Q: The target is a bacterial DUF5615 domain-containing protein, and the binder is a nanobody.

Target sequence: MQFLLDSCISSFAVRDLRSANYNALWIPEGGEDPGDEVIMRRALDENLILVTADKDFGELIFIYNKPHPAIIRLVDIPAKDQGKILLRLIEKHKDILEKKVIITVDRYRVRIRINE

Starting nanobody: QVQLVESGGGLVQAGGSLRLSCAASGATSSLNAMTWFRQAPGKEREFVAAVLLTVDITTYLPSVKGRFTISRDNAKNTVYLQMSSLKPEDTAVYYCGGIDDGDVRKPEDIDYWGQGTQVTVSS

This is the structural model for those sequences.
């Protein structure tokens, strides 16, 4: 499985994923941020798991019913904690990350939605 | 199904300490969080402290932050609530809650409840 990390995800998280032998693409390494719609289309087309801290991705999917990749959303998570949280989520949820799942983590909740 | 059993309650004088335990059994791999609530006579259940098990994030009711510490022993599927500097207003039945999917602060989101353990803090 391969990951696409948007610009709101810290370089520490990128290093943590790569050190654990995951393929992680990080939007800032490719130049200017192309915007949420382009990032989401790339993740769909290339079968990448999208990792974001952006609340607007959730609204785009749930309100507008758009097709989406598998998504992990880290809401209000400190940059230094993002990598270890990601690794824990991946290890626990490997099987469902092969589906069009949305996992949202904030300080009070881990929420998992599988669109069927 | 998950079963939760609280222990460690009792009578203690103001300024004292207690440690509560909540042992989880059954299908515990489904749990994403464990939480503590309390209920004083005539009041609604009040959130006290929680841990998101997958991600190891802890949260506290502001009035207990710095006095109470939630911790866990993954090998025993047990969470603890270490209570110190206890006050008479901490007197309540303390309930452990388990959550598959939901907000740790909302009693309606709790999937599994323990039977509760009484904590009484005398002045």
């Amino acid at each position: 499985m391969q990951f696409l990390l948007d610009s709101c995800i810290s370089s520490f998280a990128v290093r943590d994923l790569r050190s654990a032998n995951y393929n992680a693409l990080w939007i800032p390494e490719g130049g200017e941020d192309p915007g949420d719609e382009v990032i989401m289309r790339r993740a769909l087309d290339e079968n990448l798991i999208l990792v974001t801290a952006d609340k607007d991705f959730g609204e785009l999917i749930f309100i507008y019913n758009k097709p989406h990749p598998a998504i992990i959303r880290l809401v209000d998570i400190p940059a230094k904690d993002q990598g270890k949280i990601l690794l824990r989520l991946i290890e626990k949820h490997k099987d469902i990350l092969e589906k069009k799942v949305i996992i949202t983590v904030d300080r009070y909740r881990v929420r998992i939605r599988i669109n069927e | 199904q998950v079963q939760l059993v609280e222990s460690g309650g009792g009578l203690v004088q103001a300024g004292g300490s207690l440690r509560l335990s909540c042992a989880a059994s059954g299908a515990t791999s489904s749990l994403n969080a464990m939480t503590w609530f309390r209920q004083a006579p005539g009041k609604e259940r009040e959130f006290v402290a929680a841990v998101l098990l997958t991600v190891d994030i802890t949260t506290y009711l502001p009035s207990v932050k710095g006095r109470f510490t939630i911790s866990r022993d993954n090998a025993k599927n047990t969470v603890y609530l270490q209570m110190s500097s206890l006050k008479p207003e901490d007197t309540a039945v303390y309930y452990c809650g388990g959550i598959d999917d939901g907000d740790v602060r909302k009693p309606e989101d709790i999937d599994y409840w323990g039977q509760g353990t009484q904590v009484t803090v005398s002045s």

How does the starting design sit?

A: In CDR2, Leu52 lies against target Tyr108, Arg109 and Val110, and Val55 against target Ile85, Leu89 and Val105. In CDR3, Val104 pairs its backbone with that of target Tyr108. Numbering is sequential along each chain, without an antibody scheme. All structures and binding effects here are computed rather than measured.

Q: Is the binder mutation Asp103→Leu bad news for binding?

A: Yes, the prediction is much worse. Asp103 only grazes target Tyr108 and Arg109, yet with leucine the binder has no reliable placement. The acid may suit this positively charged neighborhood.

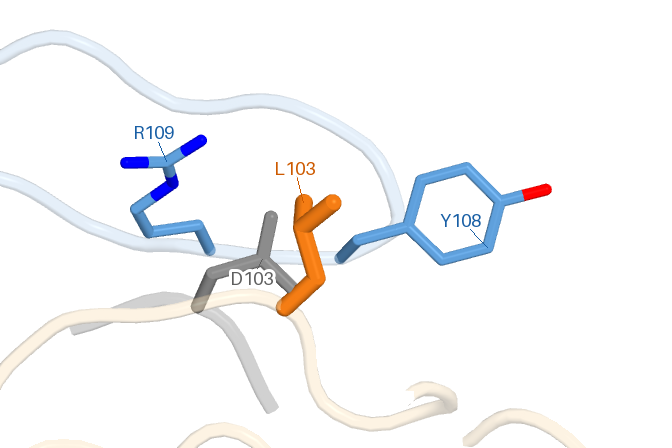
Asp103→Leu, with the old side chain gray, the new one orange, and target Tyr108 and Arg109 blue. In every panel, a dashed line is a polar contact in that particular model; the text follows the consensus of the predictions, so the two can differ.

Q: Does Leu31→Arg/Asp56→Tyr/Ile57→Ala compromise recognition of the target?

A: Yes, predicted recognition suffers. Tyr56 gains a hydrogen bond to target Arg88 and Arg31 brushes target Lys92, but Ala57 gives up most of isoleucine's contact with target Arg107. No single mutation can be blamed.

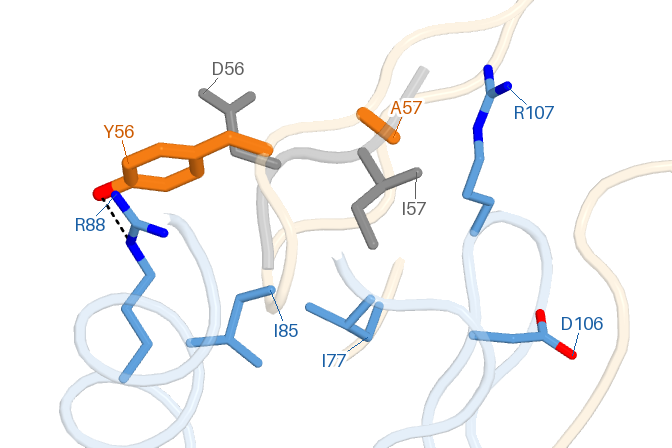
Ile57→Ala and Asp56→Tyr, with target residues including Arg88 and Arg107.

Q: Would you keep Leu31→Asn or drop it?

A: Either way; modelled binding hardly shifts. Neither residue makes lasting contact from this CDR1 position, and the starting sequence remains the working design.

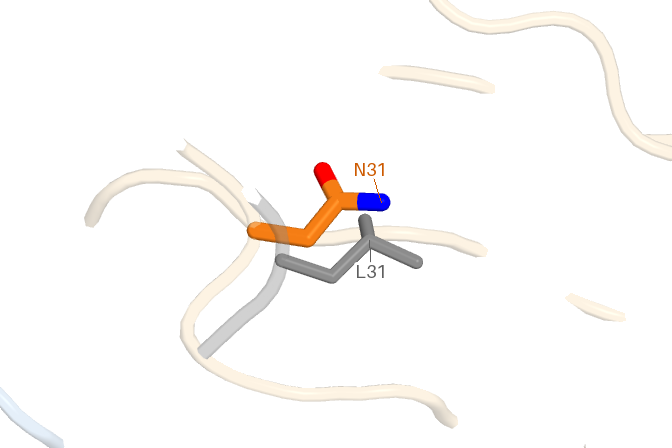
Leu31→Asn, with no target residue close enough to draw.

Q: Does Arg105→Tyr make the binder stick better?

A: No, it makes predicted binding far worse. Both CDR3 side chains rest against target Tyr108, and binder Asp103 even gains a salt bridge to target Arg109, so the contacts don't explain the drop.

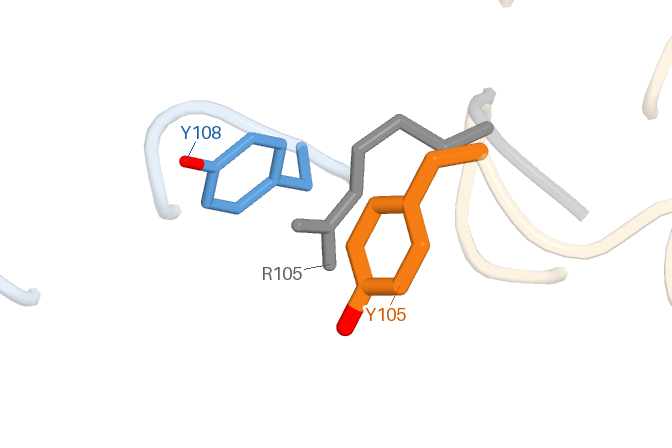
Arg105→Tyr beside target Tyr108.

Q: Would Asp56→Ser hurt how the binder sticks?

A: No, no real effect is expected. Aspartate and serine both merely skim target Arg88 from CDR2, so there seems little to lose.

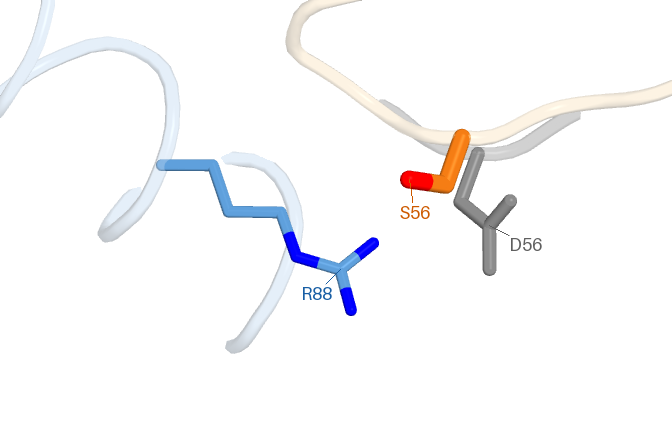
Asp56→Ser beside target Arg88.

Q: Is Thr54→Val bad news for binding?

A: No, it is predicted to be good news. Threonine in CDR2 scarcely reaches target Arg88, Leu89 and Lys92, whereas valine settles against them. Swapping a hydroxyl for a methyl probably suits this helix face, made of leucine and the hydrocarbon stems of arginine and lysine. Binder Asp101 also gains a salt bridge to target Arg109. This becomes the working design.

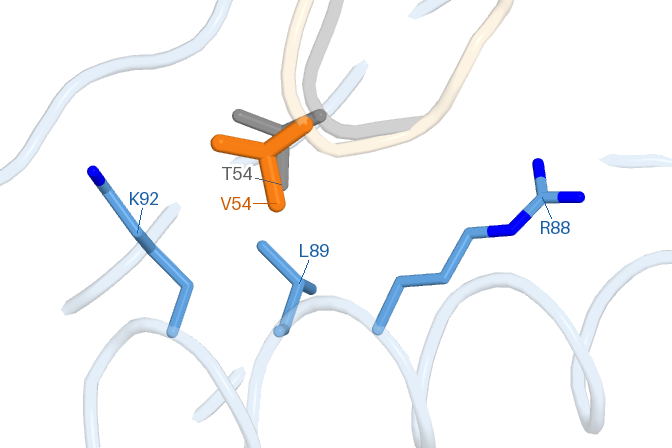
Thr54→Val with target Arg88, Leu89 and Lys92.

Q: Does Asp101→Gln compromise recognition?

A: Yes, computed recognition weakens. This CDR3 residue trades salt bridges with target Arg109 and Arg111 for packing against target Ile112 and a hydrogen bond to its backbone. Binder Val55 also loses its hold on target Arg88 and Leu89. Here the gains apparently don't cover the losses.

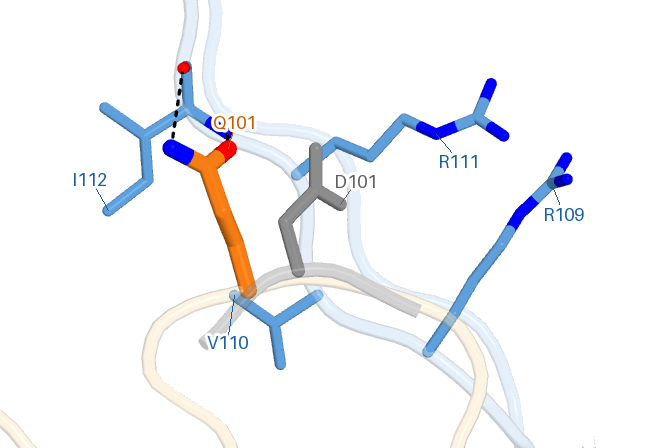
Asp101→Gln with target Arg109, Val110, Arg111 and Ile112.

Q: Would you keep Asp100→Asn or drop it?

A: Either way; predicted binding is about level. With or without its charge, this CDR3 residue only brushes target Val110. Asp100 stays.

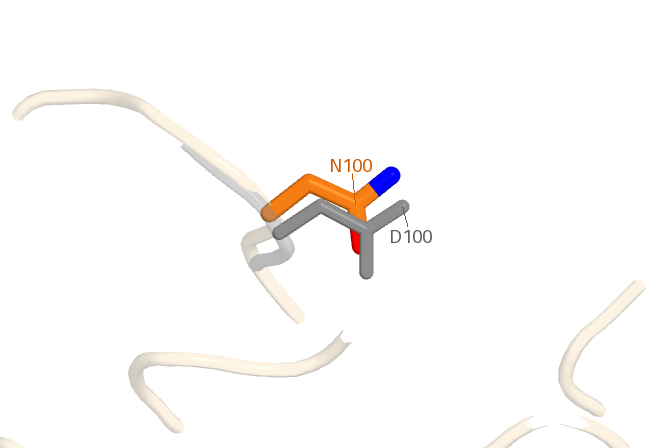
Asp100→Asn, with no target residue near enough to show.

Q: Does Val55→Ile/Asp56→Asn/Asp101→Glu make the binder stick better?

A: No, binding is expected to worsen. Ile55 keeps contact with target Ile85 but loses Leu89 and Val105. Asn56 lacks the salt bridge to target Arg88 that Asp56 makes in the working design. Glu101 reaches the backbone of target Ile112 but forfeits aspartate's salt bridges. Any of these losses could matter.

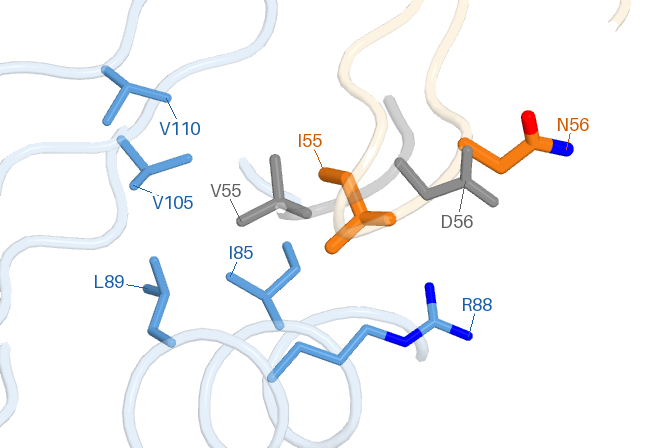
Val55→Ile and Asp56→Asn, with target residues including Ile85, Arg88, Leu89 and Val105.

Q: Would Leu31→Asn hurt now that Val54 is present?

A: No, the prediction shows no real effect. Position 31 still has no stable contact with the target, and leucine stays.

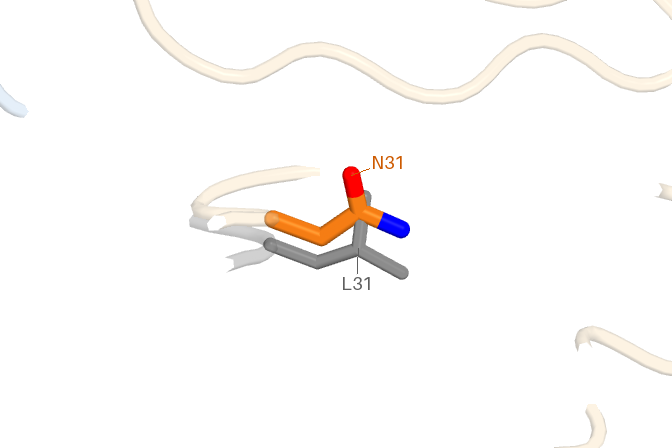
Leu31→Asn, with no target residue within drawing range.

Q: Is Leu52→Ile bad news for binding?

A: Yes, modelled binding declines. Both isomers lie against target Tyr108, Arg109 and Val110, but binder Ile57 loses target Ile85, and binder Asp101 its bridge to Arg109. Branching nearer the backbone may disturb the fit, despite new CDR1 hydrogen bonds.

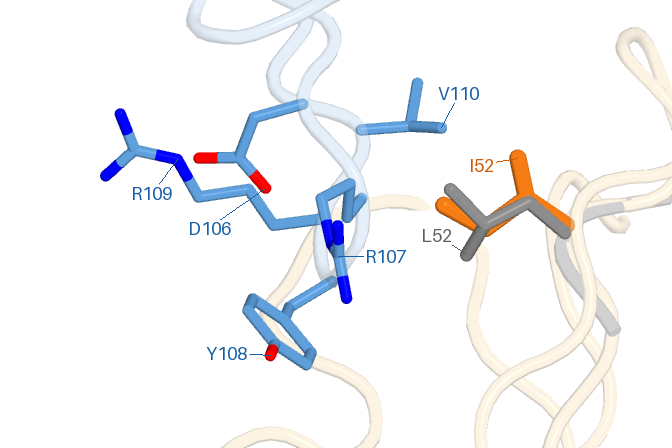
Leu52→Ile beside target Asp106 through Val110.

Q: Does Leu52→Val/Val55→Ala/Asp101→Tyr compromise recognition?

A: Yes, recognition is predicted to suffer. Val52 retains only target Tyr108, and Ala55 only target Ile85. Tyr101 spreads over target His93, Val110, Arg111 and Ile112, hydrogen-bonding to the histidine, but cannot form salt bridges. Thinner CDR2 packing and lost charge pairing may both contribute.

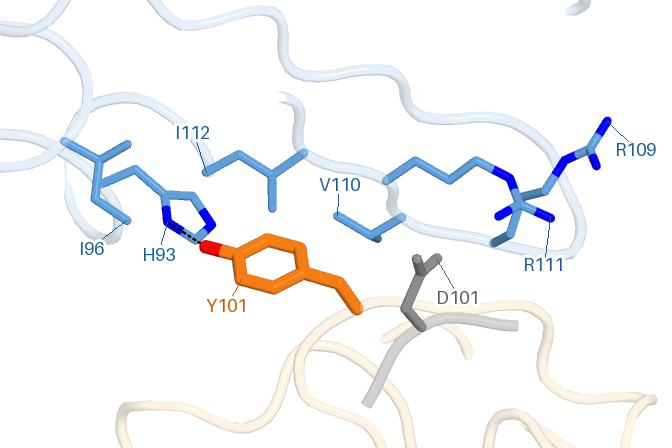
Asp101→Tyr, with target residues including His93 and Arg109 through Ile112.

Q: Would you keep Leu52→Phe or drop it?

A: Drop it; predicted binding suffers. The ring meets target Arg107 and Tyr108, abandoning Arg109 and Val110. The binder shifts, and its Val54 leaves target Leu89 and Lys92. Phenylalanine seems too bulky for leucine's place.

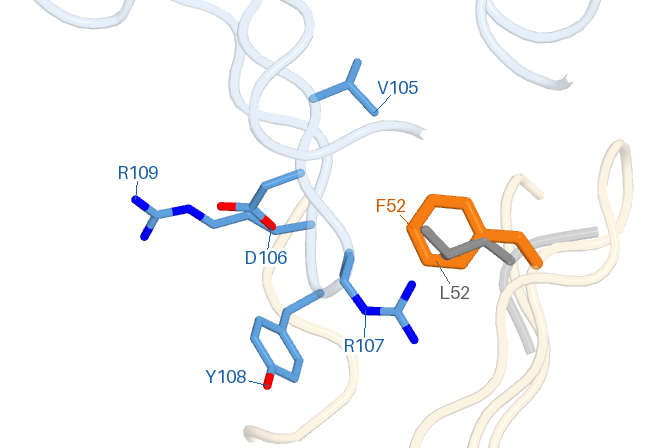
Leu52→Phe, with the old binder laid onto the new pose beside target Val105 through Arg109.

Q: Does Ser29→Gly/Asp56→Glu/Arg105→Phe make the binder stick better?

A: No, computed binding gets worse. Gly29 adds a backbone hydrogen bond to target Lys92, Glu56 preserves the bridge to target Arg88, and Phe105 still meets target Tyr108. However, binder Val55 loses target Arg88 and Leu89. The earlier tyrosine result casts suspicion on Phe105, though this design doesn't isolate it.

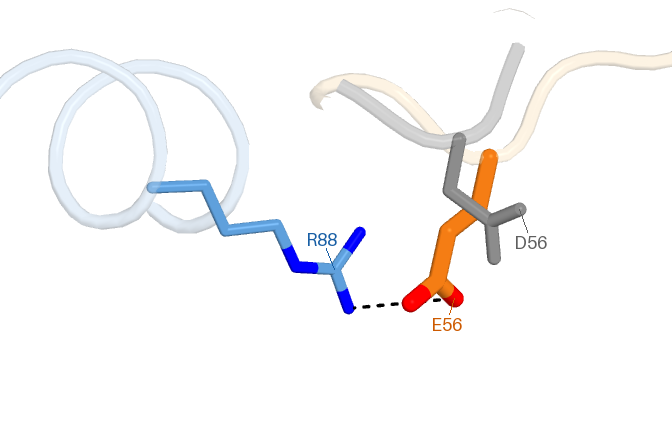
Asp56→Glu beside target Arg88.

Q: Would Ser30→Asp/Val55→Gln/Asp101→Gln hurt how the binder sticks?

A: No, it is actually predicted to help. Gln55 stays against target Ile85 and Val105 and adds hydrogen bonds to the backbone of target Asp106 and Arg109, which valine's side chain cannot make. Asp30 comes lightly into contact with target Lys92, and Gln101 again exchanges salt bridges for the backbone of target Ile112. Since Gln101 alone is unfavorable, its companions presumably offset or alter its effect, but their shares are unknown. All three enter the working design.

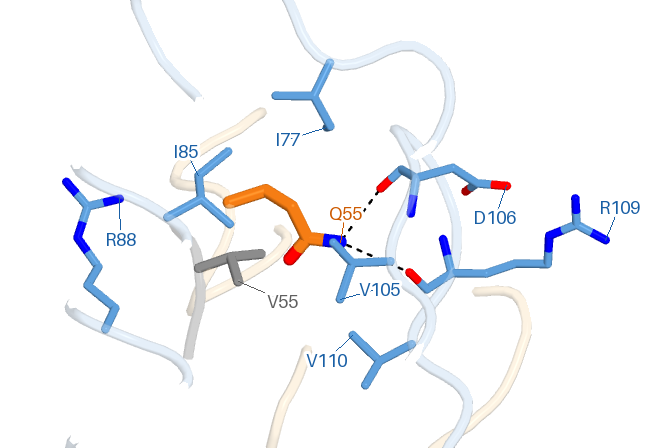
Val55→Gln, with target residues including Ile85, Val105, Asp106 and Arg109.

Q: Is Asp103→Val bad news for binding?

A: Yes, predicted binding falls. Both residues lie against target Arg109, but valine offers no opposite charge. As with leucine, a greasy side chain seems a poor substitute for the acid.

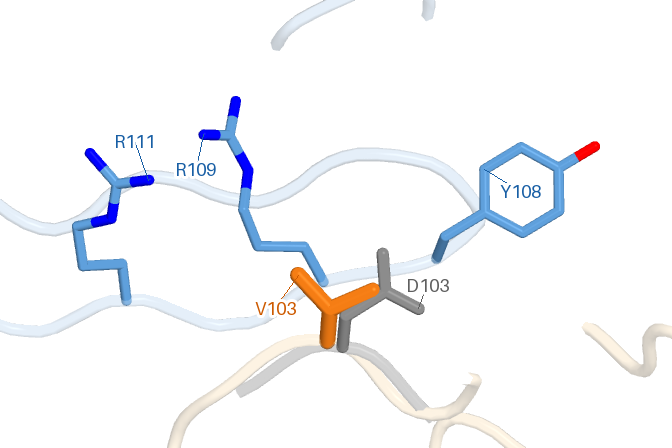
Asp103→Val with target Tyr108, Arg109 and Arg111.

Q: Does Leu31→Asn compromise recognition in this working design?

A: No, predicted recognition improves, and the mutation is kept. Either residue hydrogen-bonds through its backbone to target Lys92, so that contact doesn't explain the gain. Nearby, binder Asn32 switches its hydrogen bond from target Lys92 to His93, while binder Val54 gains target Val110. A previously neutral mutation may matter now because position 31 engages the helix.

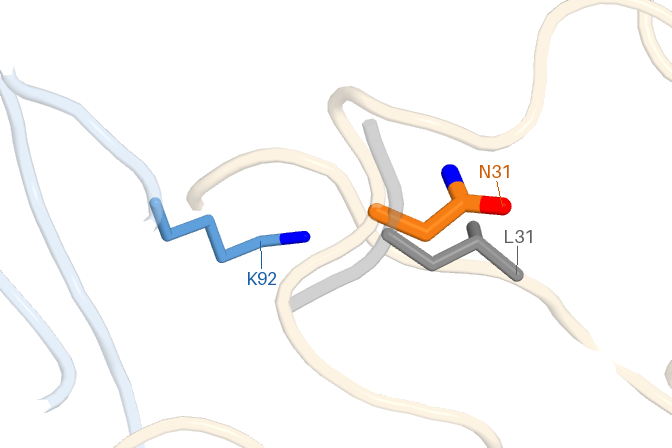
Leu31→Asn beside target Lys92.

Q: Which design comes out best overall?

A: The one carrying Ser30→Asp/Leu31→Asn/Thr54→Val/Val55→Gln/Asp101→Gln. It is predicted to bind far better than the start, with a confidently modelled interface.

Its sequence: QVQLVESGGGLVQAGGSLRLSCAASGATSDNNAMTWFRQAPGKEREFVAAVLLVQDITTYLPSVKGRFTISRDNAKNTVYLQMSSLKPEDTAVYYCGGIDQGDVRKPEDIDYWGQGTQVTVSS

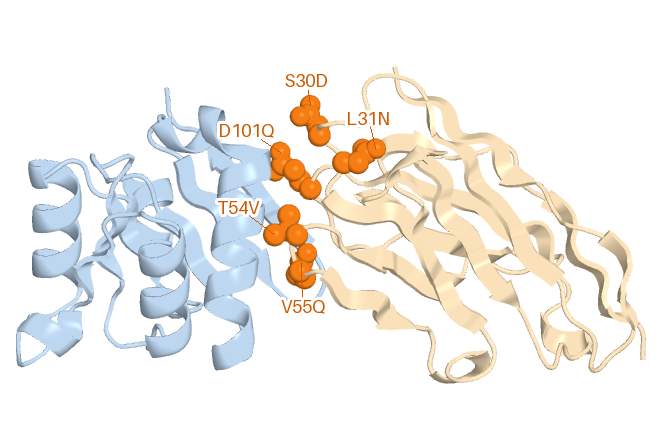
The whole final complex, with the target pale blue, the binder pale orange, and side chains that differ from the start as orange spheres.

Q: What does this target want from a binder?

A: In CDR2, the predictions favor leucine at 52 against target Tyr108 and a small nonpolar valine at 54 against target Leu89 and Val110. They favor glutamines at 55 and 101 that hydrogen-bond to the target's backbone, though the support comes only from their combination with Asp30. In that setting, CDR1 does better with asparagine at 31 as it meets target Lys92 and His93. CDR3 holds target Tyr108 through Val104 and Arg105.

The predictions disfavor hydrophobic replacements for binder Asp103, tyrosine and possibly phenylalanine at 105, a reshaped or larger side chain at 52, and glutamine at 101 on its own.